The site on the putative HNH nuclease YajD from Bacillales mixes leucines and a proline with charged and amide side chains, so an antibody must cover nonpolar surface while accommodating polar neighbors. All structures and binding effects here are computed, not measured.

Target: MNKKPKRPCGYPLCPELTEGSYCQVHQQQTVRQYDRQAREPKFVAFYKSSAWLSTRQAALNRDNHLCQHCLKEQQLRPAAMVHHIQEVRKAWELRLQLDNLVSLCDACHNKIHGNA

Starting antibody Fv: VH: EVQLVESGGGLVQPGGSLRLSCAASGFTFSNAFMNWVRQAPGKGLEWVGEIINGYPEDTTHYAESVKGRFTISRDDSKNSLYLQMNSLKTEDTAVYYCARTTINVLSPDHITVGIDPWGQGTTVTVSS VL: DIVMTQTPLSLSVTPGQPASISCKSSQSLQYSKGNYRLNWVLQKPGQSPQRLIYEASIRASGVPDRFSGSGSGTDFTLKISRVEAEDVGVYYCMQLLRLYTFGQGTKLEIK

Folding the sequences together gives this model.
């Protein structure tokens, strides 16, 4: 009765030994990454659309090109992006609604996703 | 031409209330940052407070000397800024100016901030 | 609150001579490398305040080049290379980093 030898996870610098190509954590990451790419053609097209670019500019203009989360903390920092309060994949109908958009710097945007 | 015109000043007794107005023209008022600044007779300039355009809602900040007694508000449909002054004290006697904060985002690391224009001022006298 | 301290509080200057006004803040006014939230404002007799200098060193539109601002961190200076009669008034430094505050003002008079 032969056991398969375990090998290091294929993810760079991961020390976990596994019978597959990736450990459970990094296999999960790989599956999520692939699944997003296969489902993204609609969203890729949206983020390139003229409708989005116009709406994004309207949100930036409304927000004075400033990060709105930093502004609440009495700090002036340029916006780097426009964030969908409700994600486009969860609320497609709200994708172009100014009330669903807020201008953020990268640091504040990362905090939102880092806490998720 | 960018203009700010204050009104509503007058004589009021201590403990009384007064509402100042500032009419704005020549710029987009709805996304502007606005200030109230006062100057007591023979004294220097003292910042009173601000209203900052923000999303989803505007925020206000006040100098400690007026916090809890003064309220700044705006009506974008009338291009008007307001200062509601309650529980007035004799030390609130001053000329009150409205002024706009001018913000220019030049680059990711360079935002210039200035304060102009200023209105002509309206006089508030708090006296028995 | 950021405390702004001006010196002198009064200047009397012969026309054509230079003037210099110091402004010190209780904490740094730097918001990015080399950039500071410091303005200079002039109030001429009987008039509303007007902007002279923003960002410590940038002249506002229409301000003569005899006015210059300099400084960094907590120490700032307004210089007038050659004072003219229309320069009389009270000069204020103002920080715009947080909960804006003014210096006490420097009254400039002509001898």

Numbering is sequential along each chain. Antibody residues are marked heavy or light, and the baseline is the best design so far.

Trial 1 changes heavy Asn53 to Asp and heavy Tyr55 to Glu, and engagement will likely be greatly impaired. The tyrosine had rested against target Arg62, Gln68, Asp99 and Val102, hydrogen bonding to Gln68 and Asp99. The variant cannot be placed reliably, perhaps because the ring is lost or because acid is added near target Asp99.

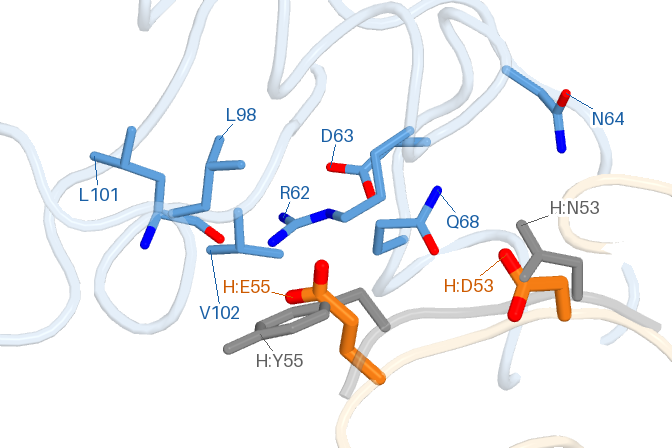
Heavy Asn53 to Asp and Tyr55 to Glu are overlaid near target Arg62 and Gln68, with old side chains gray, new ones orange and target residues blue. Dashes in these pictures mark polar contacts in a single prediction; a bond that most other predictions lack is treated as absent in the text.

In trial 2, predicted affinity following heavy Ile111 to Val turns out higher. Isoleucine contacts target Leu76, Arg77 and Pro78, whereas valine contacts Leu66 and Pro78. Light Arg37 gains a hydrogen bond to the target Leu76 backbone, suggesting that the smaller residue permits closer seating. The replacement is kept.

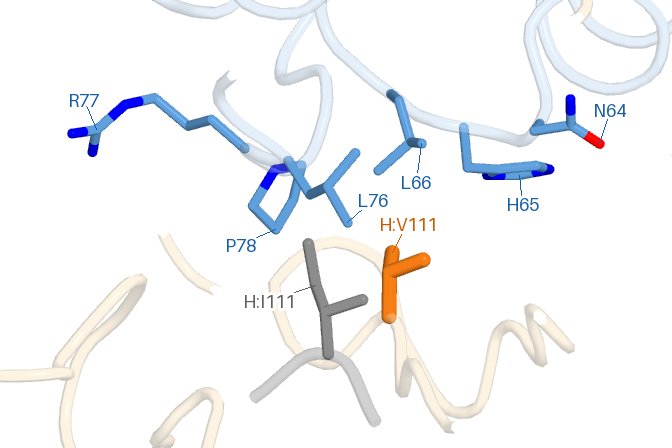
Heavy Ile111 to Val is shown with target Leu66, Leu76 and Pro78.

Trial 3, light Tyr31 to Trp: probable impairment. Tyrosine lies against target Pro78, but the larger indole only grazes it. Heavy Ile103 shifts from target Asn64 to Leu76, while heavy Val111 loses target Leu66 and light Tyr100 loses target Leu76, so the bulk may unsettle neighboring loops.

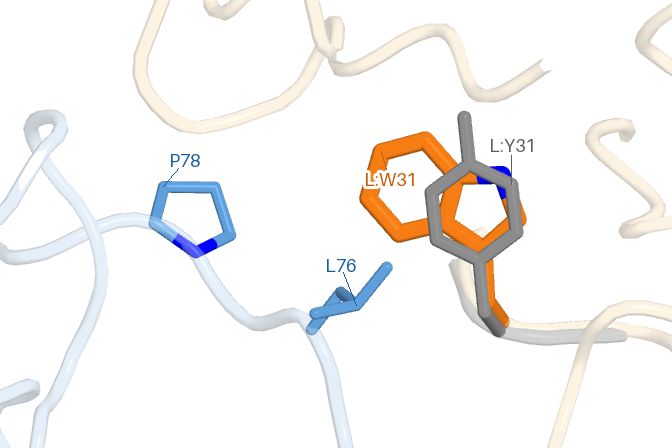
Light Tyr31 to Trp is overlaid beside target Leu76 and Pro78.

If the binder takes on heavy Val111 to Ile, light Arg37 to Ile and light Leu99 to Tyr in trial 4, engagement will likely be impaired. The tyrosine adds a hydrogen bond to target Gln74, but the arginine's bond to the target Leu76 backbone disappears. Reversing trial 2 also forfeits that position's contact with target Leu66 and plausibly contributes.

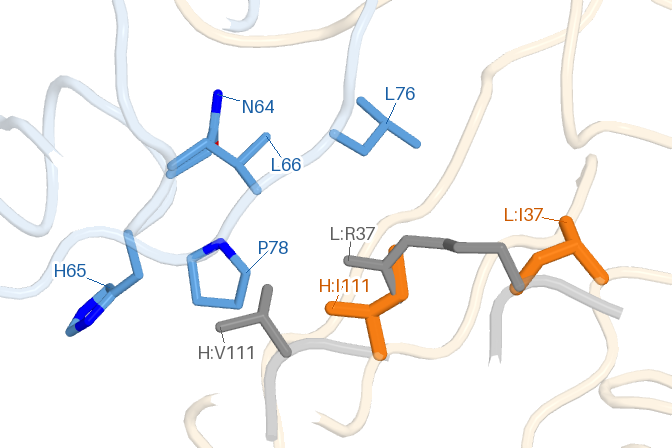
Heavy Val111 to Ile and light Arg37 to Ile appear with target Leu66 and Leu76.

In trial 5, modelled affinity following heavy Val111 to Thr, light Leu96 to Trp and light Arg98 to Tyr is much lower. No dependable pose emerges. Threonine brings a hydroxyl toward target Leu66 and Pro78, tryptophan adds bulk near target Leu76, and the arginine lining target Gln74 and Gln75 is gone. Any of these could be responsible.

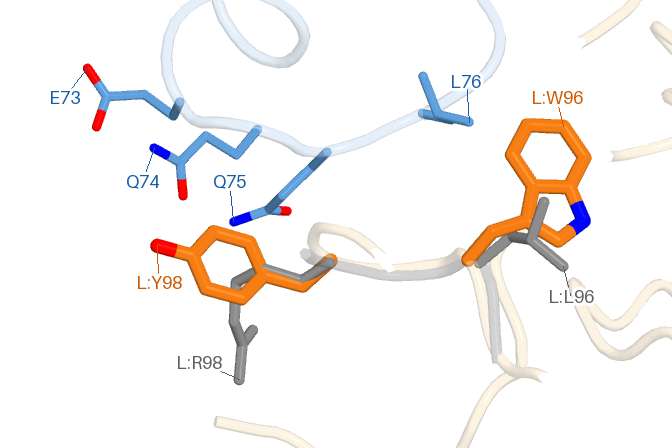
Light Leu96 to Trp and Arg98 to Tyr are overlaid near target Gln74, Gln75 and Leu76.

Trial 6, heavy Asp58 to Pro and heavy Leu106 to Val: probably a wash. Neither position touches the target consistently before or after, and the baseline stands.

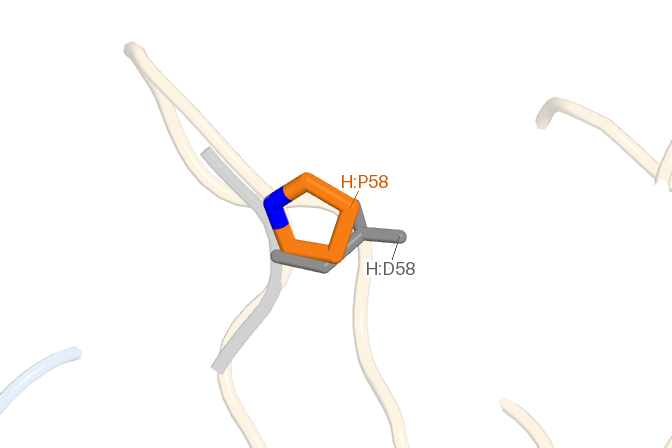
Heavy Asp58 to Pro has no target residue close enough to draw.

With heavy His110 to Thr, light Tyr31 to Ser and light Lys33 to Leu in trial 7, engagement will likely be enhanced. Leucine takes over from tyrosine on target Pro78, a reasonable match for that nonpolar ring, while the serine and threonine make no lasting contact. Heavy Asn31 gains hydrogen bonds to target Asn61 and Asn64, although some packing on target Asn64, Leu66 and Gln74 lapses. Credit cannot be divided, and all three replacements join the baseline.

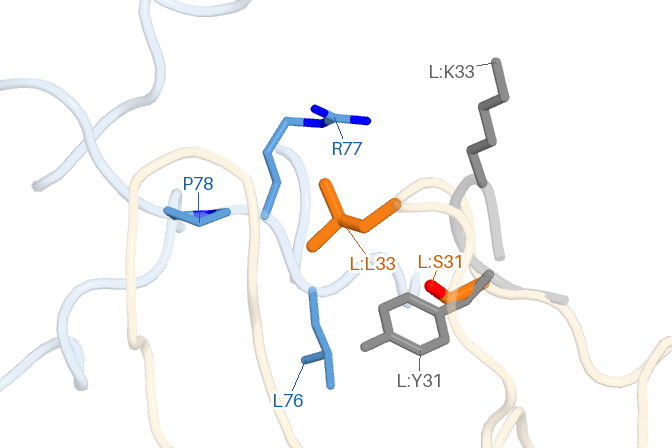
Light Tyr31 to Ser and Lys33 to Leu are overlaid beside target Arg77 and Pro78.

In trial 8, predicted affinity following heavy Asn31 to Asp, Val105 to Pro and Val113 to Thr falls sharply. In the baseline, the asparagine bonds to target Asn61 and Asn64, heavy Val105 covers target His65, Leu66 and Pro78, and heavy Val113 skims target Leu76. The variant's placement is uncertain. Aspartate lacks the amide donor and proline may distort the loop, offering two possible causes.

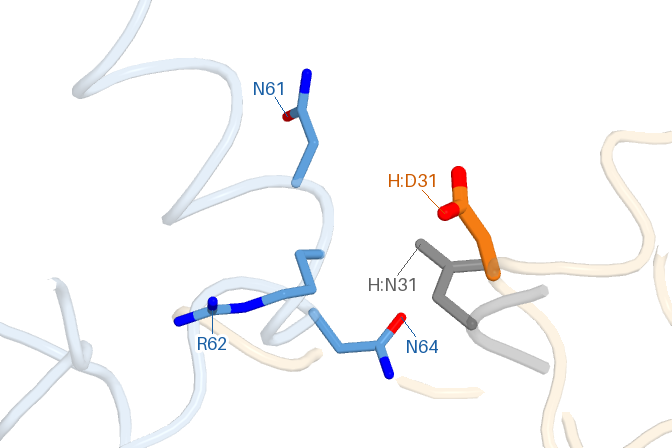
Heavy Asn31 to Asp is overlaid near target Asn61, Arg62 and Asn64.

Trial 9, heavy Ile52 to Met and Asn53 to Leu: probable severe impairment. Isoleucine had met target Leu71, and asparagine had bonded to the target Arg62 backbone. With no trustworthy pose for the variant, the contacts cannot show which replacement matters.

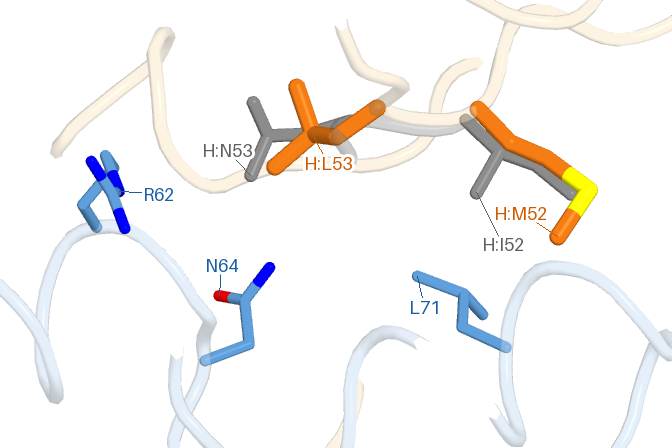
Heavy Ile52 to Met and Asn53 to Leu are overlaid near target Arg62 and Leu71.

If the binder takes on heavy Glu57 to Gly in trial 10, engagement will likely be preserved. Neither residue holds onto the target. Heavy His61 picks up target Gln74 as heavy Val111 releases target Leu76, and the baseline is retained.

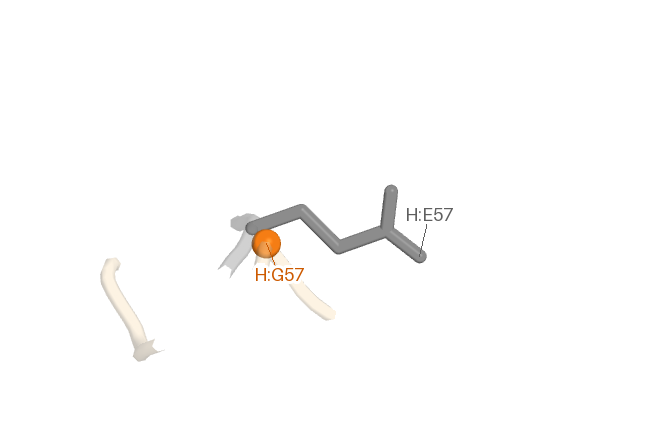
Heavy Glu57 to Gly appears with no target residue nearby.

In trial 11, computed affinity following heavy Asn31 to Thr, heavy Thr102 to Ile and light Leu33 to Asn turns out lower. Heavy Thr31 keeps the backbone hydrogen bond to target Asn64 but loses the side-chain bonds to Asn61 and Asn64. Polar light Asn33 only brushes target Pro78, and heavy position 102 remains out of contact. Either loss could explain the decline.

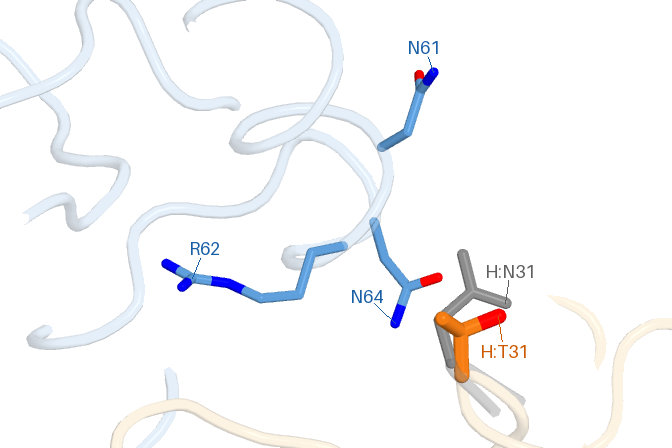
Heavy Asn31 to Thr is shown with target Asn61, Arg62 and Asn64.

Trial 12, heavy Pro56 to Asp: probable severe impairment. Proline scarcely reaches target Lys72 and the variant has no reliable pose, so contacts explain little. The ring may hold the loop in a shape that presents heavy Tyr55.

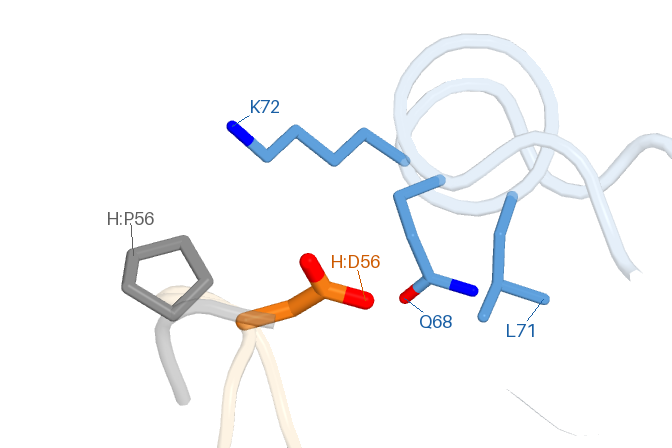
Heavy Pro56 to Asp is overlaid near target Gln68, Leu71 and Lys72.

With heavy Ile103 to Phe and Val105 to Leu in trial 13, engagement will likely be greatly impaired. The original pair covers target His65, Leu66, Leu76 and Pro78. The variant cannot be positioned with confidence, which suggests that one or both larger side chains overcrowd this patch.

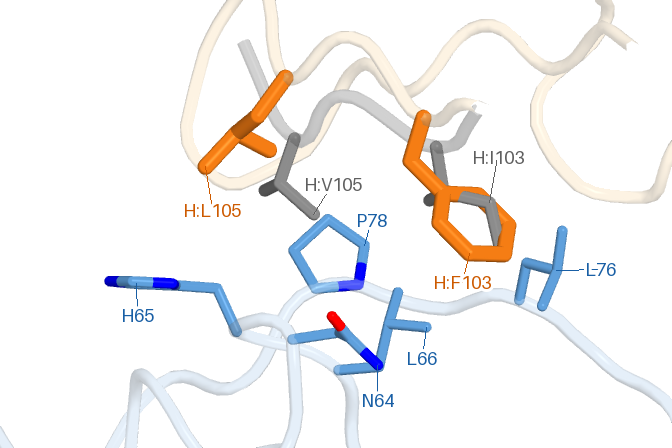
Heavy Ile103 to Phe and Val105 to Leu are overlaid near target Leu66, Leu76 and Pro78.

In trial 14, predicted affinity following heavy Asn53 to Pro and Gly54 to Val turns out higher. Proline gives up the hydrogen bond to target Arg62, while valine settles against target Leu71 and Lys72, where glycine offered little. Added nonpolar contact or a stiffer loop may outweigh the lost bond, whose removal alone therefore seems unlikely to explain trials 1 and 9. Both replacements are kept.

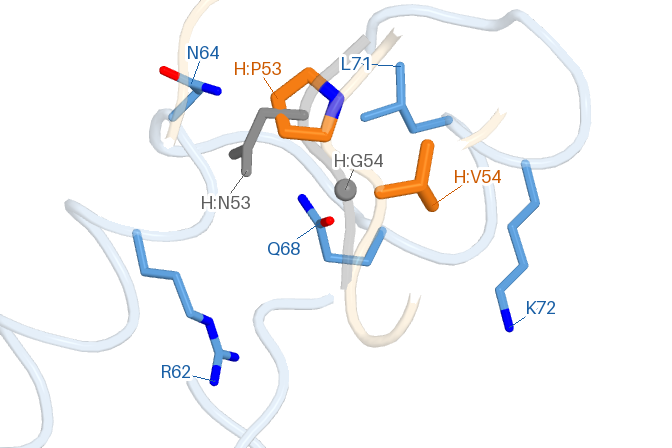
Heavy Asn53 to Pro and Gly54 to Val appear with target Arg62, Leu71 and Lys72.

The best design combines trials 2, 7 and 14. Its interface is modelled with confidence, and it is predicted to bind far better than the start.

Final antibody Fv: VH: EVQLVESGGGLVQPGGSLRLSCAASGFTFSNAFMNWVRQAPGKGLEWVGEIIPVYPEDTTHYAESVKGRFTISRDDSKNSLYLQMNSLKTEDTAVYYCARTTINVLSPDTVTVGIDPWGQGTTVTVSS VL: DIVMTQTPLSLSVTPGQPASISCKSSQSLQSSLGNYRLNWVLQKPGQSPQRLIYEASIRASGVPDRFSGSGSGTDFTLKISRVEAEDVGVYYCMQLLRLYTFGQGTKLEIK

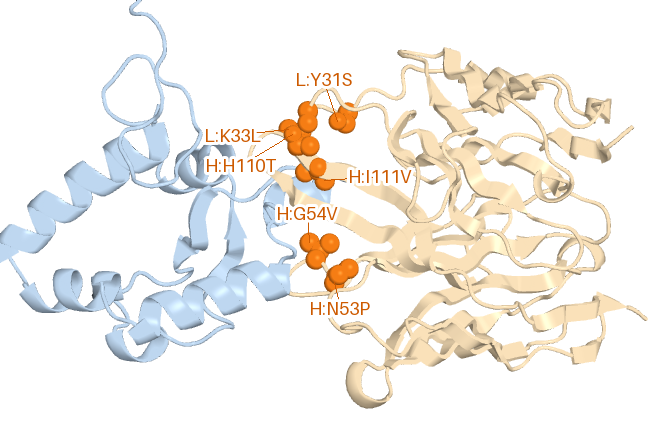
The final complex shows the target in pale blue, the binder in pale orange and the changed side chains as orange spheres.

The predictions favor modestly sized aliphatic side chains on two target patches. Heavy Ile103, Val105 and Val111, with light Leu33, cover target Leu66, Leu76 and Pro78, while heavy Ile52 and Val54 join the heavy Phe33 ring around target Leu71. The polar surface is served by an amide at heavy 31, bonding to target Asn61 and Asn64, and a tyrosine at heavy 55, spanning target Arg62, Gln68, Asp99 and Val102.

The predictions disfavor tryptophan at light 31, isoleucine at heavy 111 and aspartate in place of heavy Pro56. Less certainly, because these replacements come in combinations, they also argue against acids at heavy 31, 53 and 55, extra bulk at heavy 103 and 105, and polar substitutes for the side chains covering target Pro78.